# Editing a helical minibinder against Vibrio single-stranded DNA-binding protein

Target, single-stranded DNA-binding protein from Vibrio: MRGINKIILVGYTGEAPSVHTFDDGSQSVEFSLATKDSWRNKTTGEQETITDWHRIKVKGKLAEFAGKYIQKGAPLYVEGKMKYRSFGEEGQRKTIAEVIVQGFDGKIELLPSGQSTPSPIESDNPLDFDDE

Starting design, a 67-residue minibinder: GPPPRTFNEAYARYLDLLVRYFREKKGIDYSAAELDRRFDEGDAEFMRDAQPVYEEYMRLGDAVAAQ

In silico complex, binder last:
Amino acid sequence: MRGINKIILVGYTGEAPSVHTFDDGSQSVEFSLATKDSWRNKTTGEQETITDWHRIKVKGKLAEFAGKYIQKGAPLYVEGKMKYRSFGEEGQRKTIAEVIVQGFDGKIELLPSGQSTPSPIESDNPLDFDDE
Amino acid sequence: GPPPRTFNEAYARYLDLLVRYFREKKGIDYSAAELDRRFDEGDAEFMRDAQPVYEEYMRLGDAVAAQ
């Protein structure tokens, strides 16, 4: 039986992307993408949020755009494939899940952030305040 | 034409330019899909052969980012 492997995410980046350049000059760009799911807790009446962090790896020519233009806190639309990497010795192997974005089958778009002082950050509780 | 609105649109236009470049300058009839696959493979010789159009690729990306 054949399956479908497609991941679609809309969220915000955490830290600025990590860029790796290979010997042939091609790049791989990695970053974390946060997606939020919210509901009202029926017991407490409070809004609850769960944030999931997804490891994104952009490969191929799209990596060059991702590395140059994606900044910390950027709102993104992402399409890719879920891939799993295992490493380590038998009995102590670790598995990392990654969303791979490359080629025509991948998609990565900067989402609009509005006018003036757009600040699409995950939170506004950093210690430094922007006094504007 | 209008500037590309997304990075994927910029990439697609870049591949269209490469299709013409290889046909006209190298005599090779690549499709866009084959070029896409070759970029995913990362073949060093292919990457070098595609280099002459690279500046247009970055110009297209700059146009997306300026929006």

The site centred on a target helix bearing Lys61, Leu62, Glu64, Phe65, Lys68 and Tyr69. Beside it lay a loop containing Gln102 to Phe104 and a strand running from Lys107 to Leu110, with Asp24 and Ser26 at the edge. All structures and outcomes here were computed, and none was measured.

## Aromatic side chains along the target helix

Trial 1 made F39W in binder helix 2, where Phe39 rested against the target's Lys61. Carrying F39W, the binder was predicted to be far weaker than the starting design, which remained the working design. No reliable pose emerged. The larger indole ring may not have fitted beside the lysine.

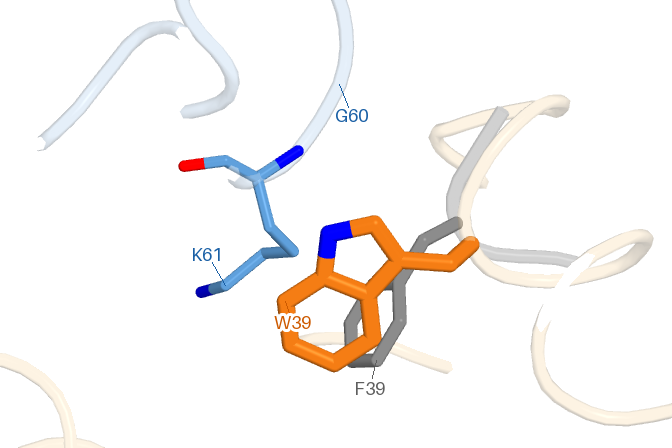
F39W overlaid on the earlier pose near target Gly60 and Lys61, with the old side chain gray, the new one orange and target residues blue. Only one of the repeated predictions is pictured each time, with dashes for its possible hydrogen bonds; the text follows the consensus of the predictions, so the two can differ.

Trial 2 made Y14W in helix 1, where Tyr14 also leaned on the target's Lys61. Predicted affinity went down. Trp14 still touched Lys61 but found no new partner, so its extra bulk seemed to bring no benefit.

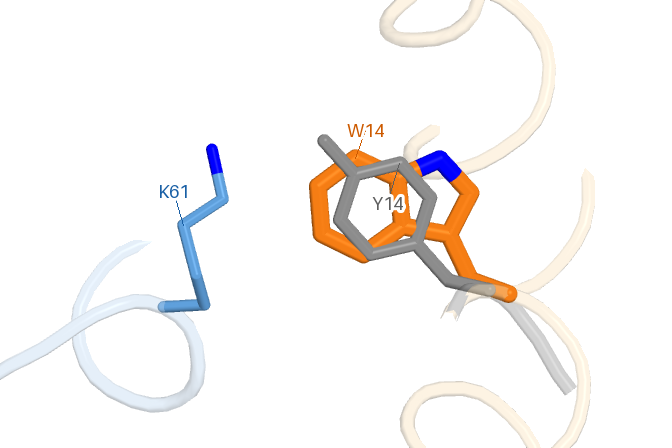
Y14W beside target Lys61.

Trial 3 made F7T in helix 1, replacing a ring nestled against target Phe65, Tyr69 and Leu110. Checked in silico, it looked like a large downgrade. The binder had no dependable placement, probably because a short, polar threonine could not cover that hydrophobic patch.

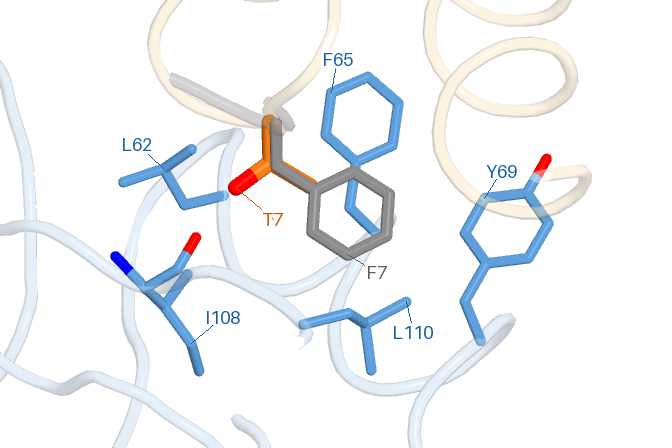
F7T overlaid on the earlier pose, with target Phe65, Tyr69 and Leu110.

Trial 4 made Y57R in helix 3. Tyr57 lay across target Lys61, Glu64 and Phe65 and hydrogen-bonded to the Lys61 backbone. Judged against the working design, the variant's predicted hold was much looser, and its pose was uncertain. Arginine removed the ring and brought positive charge near Lys61, either of which could have hurt.

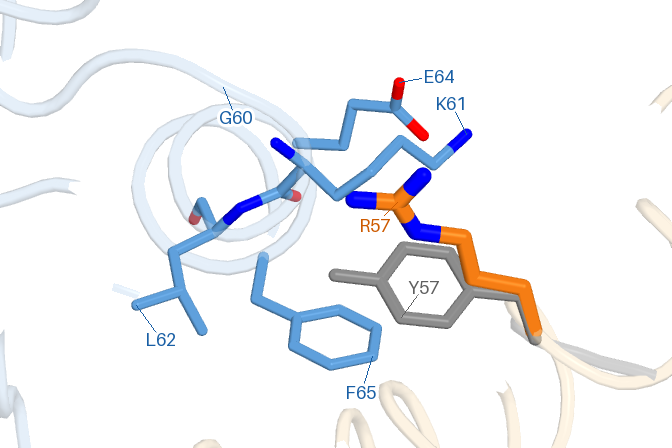
Y57R overlaid on the earlier pose, with target Lys61, Glu64 and Phe65.

## The hydrophobic patch and the neighbouring loop

Trial 5 combined F7Y, on the Phe65 patch, with D40S in helix 2, where Asp40 hydrogen-bonded to target Gln102. With both in place, modelled binding was weaker. Tyr7 kept all three of the phenylalanine's partners, while Ser40 only grazed Gln102. The cost could have come from the lost hydrogen bond or from a hydroxyl in greasy surroundings.

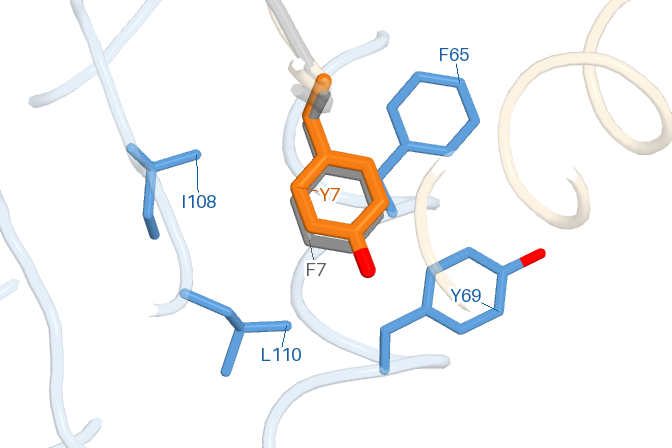
F7Y with target Phe65, Tyr69, Ile108 and Leu110.

Trial 6 paired Y14F, beside target Lys61, with A65M in helix 3, where Ala65 touched target Tyr69. Carrying both, the binder was expected to be about as strong as the working design, and neither was kept. Phe14 retained Lys61, Met65 additionally reached Leu110, and the binder's Met58 picked up Phe65. The added contacts brought no evident gain.

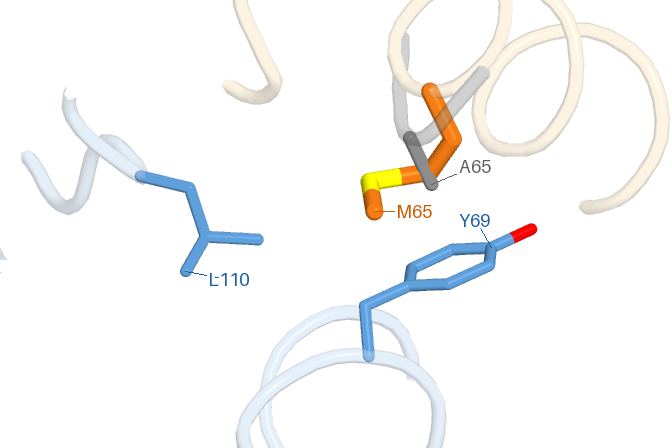
A65M near target Tyr69 and Leu110, with the old binder overlaid on the new pose.

Trial 7 made Y11V in helix 1, where Tyr11 spanned target Lys61, Leu62, Gly103 and Phe104. Predicted affinity fell. Val11 touched Lys61, Leu62 and Phe65 but no longer reached the loop. The binder's Asn8 gained Leu62 and its Ala33 gained Phe104, yet these apparently did not replace a ring bridging helix and loop.

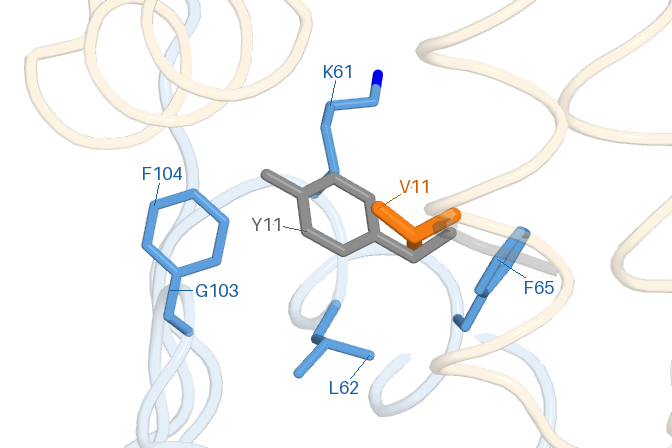
Y11V among target Lys61, Leu62, Phe65, Gly103 and Phe104.

Trial 8 combined A32P in helix 2, where Ala32 met target Phe104, with Y57F, at the tyrosine bonded to the Lys61 backbone. The pair looked like an upgrade in silico and entered the working design. Phe57 kept its packing on Lys61, Glu64 and Phe65 without the hydrogen bond, suggesting that the ring mattered more than the hydroxyl. Pro32 scarcely met Phe104, and Tyr11 lost Gly103. The contacts did not explain the gain, and neither edit was tested alone.

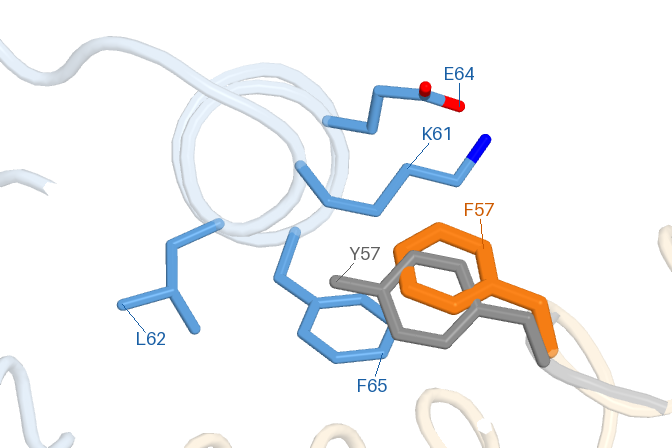
Y57F with target Lys61, Leu62, Glu64 and Phe65.

## Residues around target Phe65 and Tyr69

Trial 9 made F7L and F57Q, replacing two rings that both touched target Phe65. Against the working design, the modelled hold was far looser. No trustworthy pose was found. Leucine kept hydrophobic character and glutamine kept reach, but neither offered a flat aromatic face.

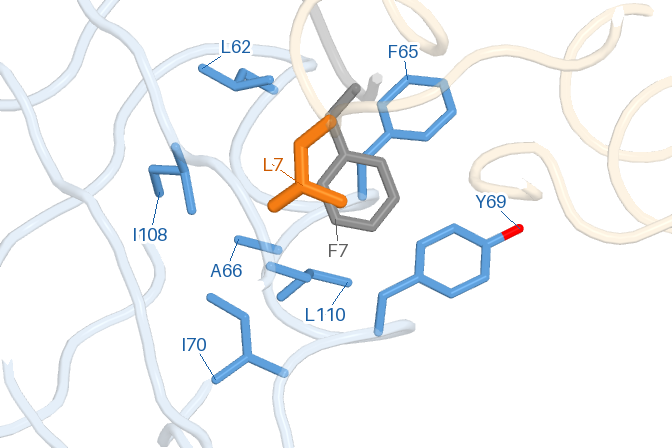
F7L with target residues including Phe65, Tyr69 and Leu110.

Trial 10 changed the same two rings with F7P and F57L. With these in place, predicted binding was much weaker, and the complex was poorly defined. Both side chains were nonpolar, hinting that hydrophobicity alone was not enough, though proline could also have disturbed helix 1.

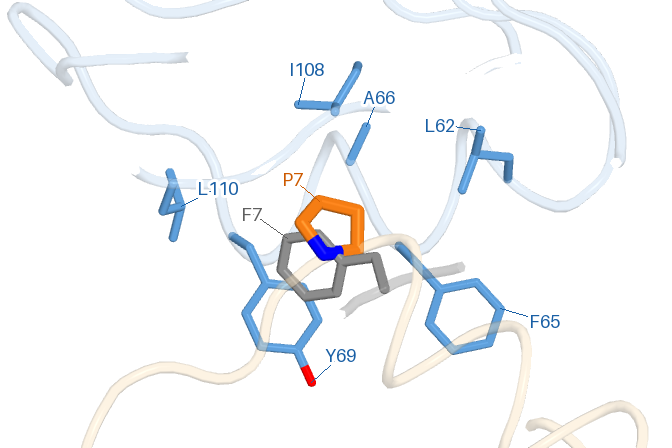
F7P with target residues including Phe65, Tyr69 and Leu110.

Trial 11 joined F7N, on the hydrophobic patch, to D40G, where Asp40 lay against target Gln102. Carrying the pair, the binder was predicted to be far weaker, with no settled pose. A polar amide probably suited the patch poorly, as threonine had, and glycine may also have loosened helix 2.

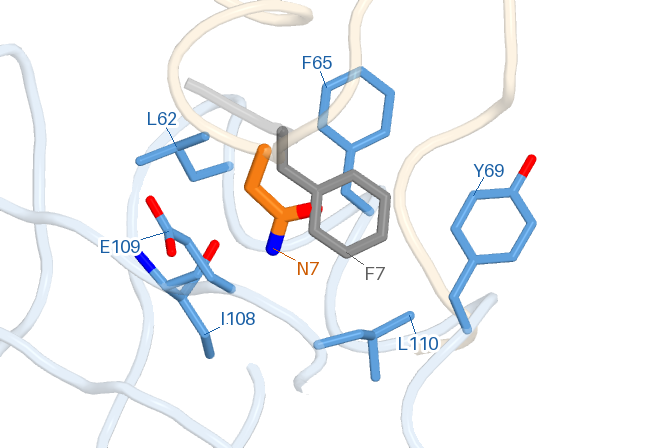
F7N overlaid on the earlier pose, with target Phe65, Tyr69 and Leu110.

Trial 12 made A10L in helix 1, where Ala10 sat against target Phe65, and F39H, beside Lys61. Predicted affinity dropped sharply, and no reliable placement remained. Leucine may have crowded Phe65, or the more polar histidine may have packed poorly on the lysine.

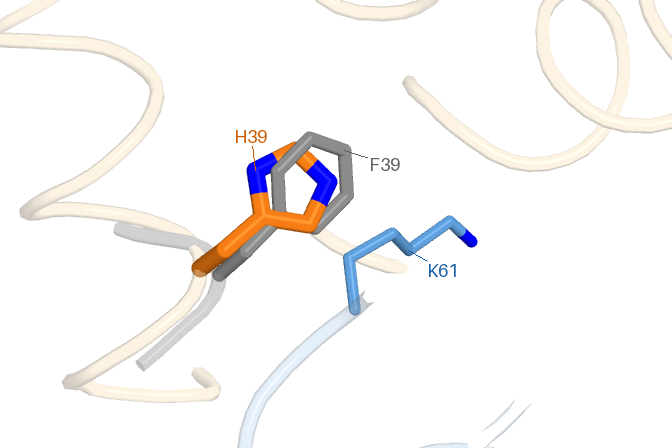
F39H overlaid on the earlier pose beside target Lys61.

Trial 13 made D43N, in a binder loop that brushed target Asp24, and A65E, next to target Tyr69. Checked in silico, this looked like a major downgrade, without a credible pose. Position 65 had accommodated methionine, so charge seemed a likelier problem there than size, although D43N could have been responsible.

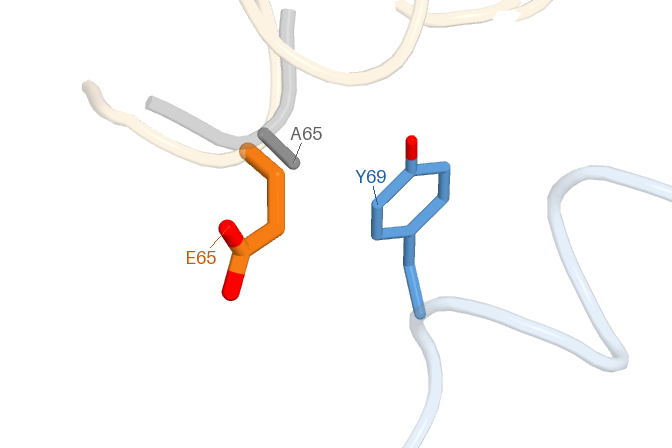
A65E beside target Tyr69.

## Polar contacts around the site

Trial 14 combined P32A, restoring alanine where proline skimmed target Phe104, with Y54F in helix 3, where Tyr54 hydrogen-bonded to target Glu64. The variant's computed hold was much looser than the working design's, and its pose was unresolved. Phenylalanine could not donate that hydrogen bond, a plausible cause, but losing the proline may have contributed.

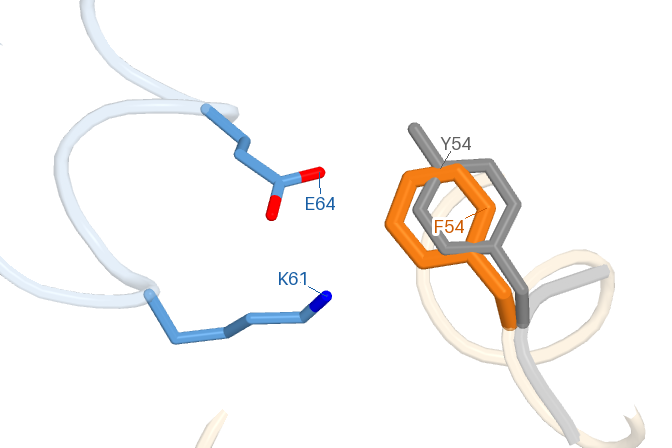
Y54F overlaid on the earlier pose, with target Lys61 and Glu64.

Trial 15 made G42T in the binder loop, where Gly42 lightly touched target Asp24. With G42T in place, predicted binding was weaker. Thr42 made no lasting contact, and the binder's Met47 lost Ser26, although Tyr11, Pro32 and Tyr54 gained packing on Gly103, Phe104 and Glu64 respectively. The loop may have needed glycine's backbone freedom.

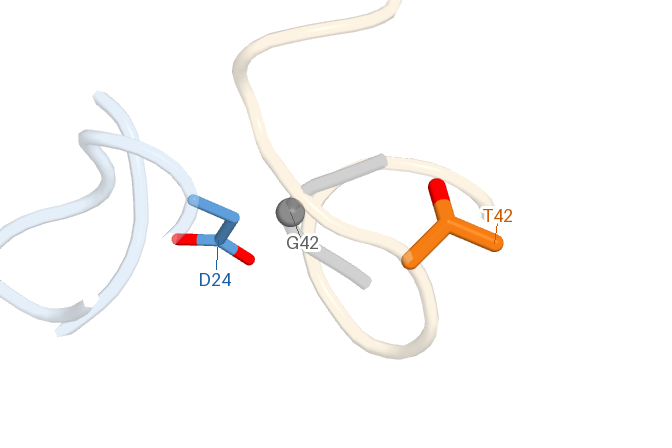
G42T near target Asp24.

Trial 16 paired R13Q, at a helix 1 position with no persistent target contact, with D36N in helix 2. Asp36 lay on target Gly103 and Phe104 and hydrogen-bonded to the Phe104 backbone. Carrying both, the binder was predicted to be stronger, and it became the working design. Gln13 stayed clear of the target, Asn36 kept the packing without the hydrogen bond, and Asp40 gained a backbone hydrogen bond with Gln102. A neutral amide may have been easier to bury against the loop, but the two edits were not separated.

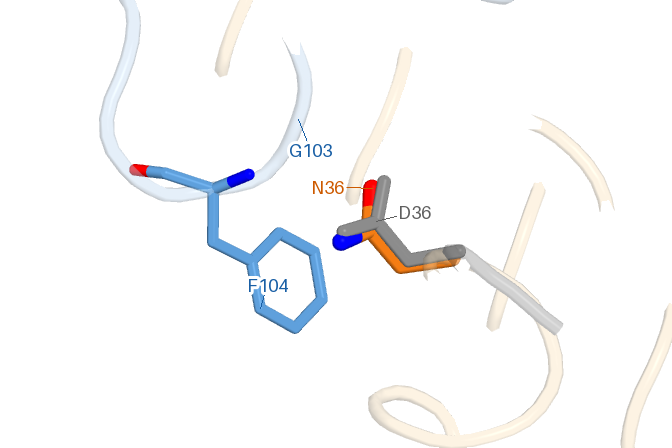
D36N against target Gly103 and Phe104.

Trial 17 made Y54Q, replacing the tyrosine bonded to target Glu64. Predicted affinity went up, and the edit was kept. Gln54 hydrogen-bonded to both Lys61 and Glu64, while Tyr11 regained Gly103 and Asn36 bonded to the Phe104 backbone. An amide can both donate and accept hydrogen bonds, which probably suited these oppositely charged neighbours. Phenylalanine, tried here earlier, could do neither.

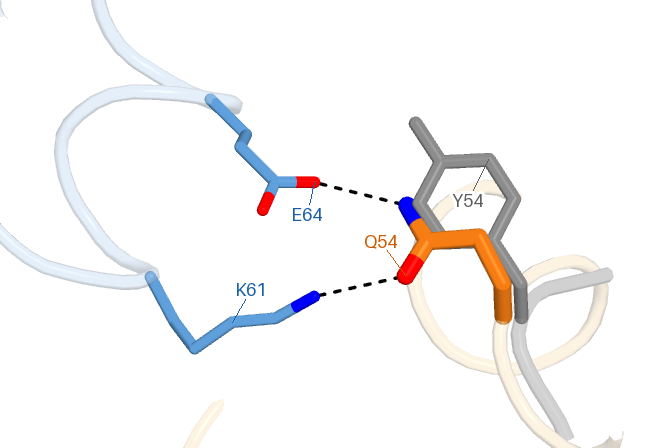
Y54Q with target Lys61 and Glu64.

## What the target wants from a binder

The best design carried R13Q, A32P, D36N, Y54Q and Y57F. It was predicted to bind far more strongly than the start, with a confidently modelled interface.

Final sequence: GPPPRTFNEAYAQYLDLLVRYFREKKGIDYSPAELNRRFDEGDAEFMRDAQPVQEEFMRLGDAVAAQ

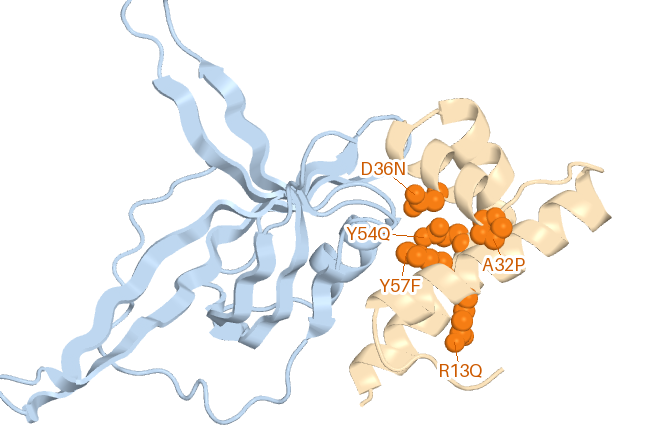
The final complex, with the target pale blue, the binder pale orange and side chains changed from the start as orange spheres.

The predictions favored an aromatic core in the binder: Phe7 on the target's Phe65, Tyr69 and Leu110, Phe57 across Lys61, Glu64 and Phe65, and Tyr11 reaching from Leu62 to Phe104. Beside target Lys61, they favored phenylalanine at 39 and tolerated either tyrosine or phenylalanine at 14.

Around that core, they favored glutamine at 54 to engage both Lys61 and Glu64, and a design with Asn36 and Asp40 against the Gln102 to Phe104 loop. Pro32, Phe57, Gln13 and Asn36 all arrived in pairs, so their individual value remained uncertain. The final model also retained Asn8's hydrogen bonds to the target backbone at Gly106 and Ile108 and Asp62's salt bridge to Lys68, neither tested by an edit.

The predictions disfavored non-aromatic residues at 7 and 57, valine at 11, tryptophan at 14 or 39, and threonine in place of Gly42. On the weaker evidence of paired edits, they also argued against bulk at 10, negative charge at 65, shortening Asp40 and removing hydrogen bonding at 54.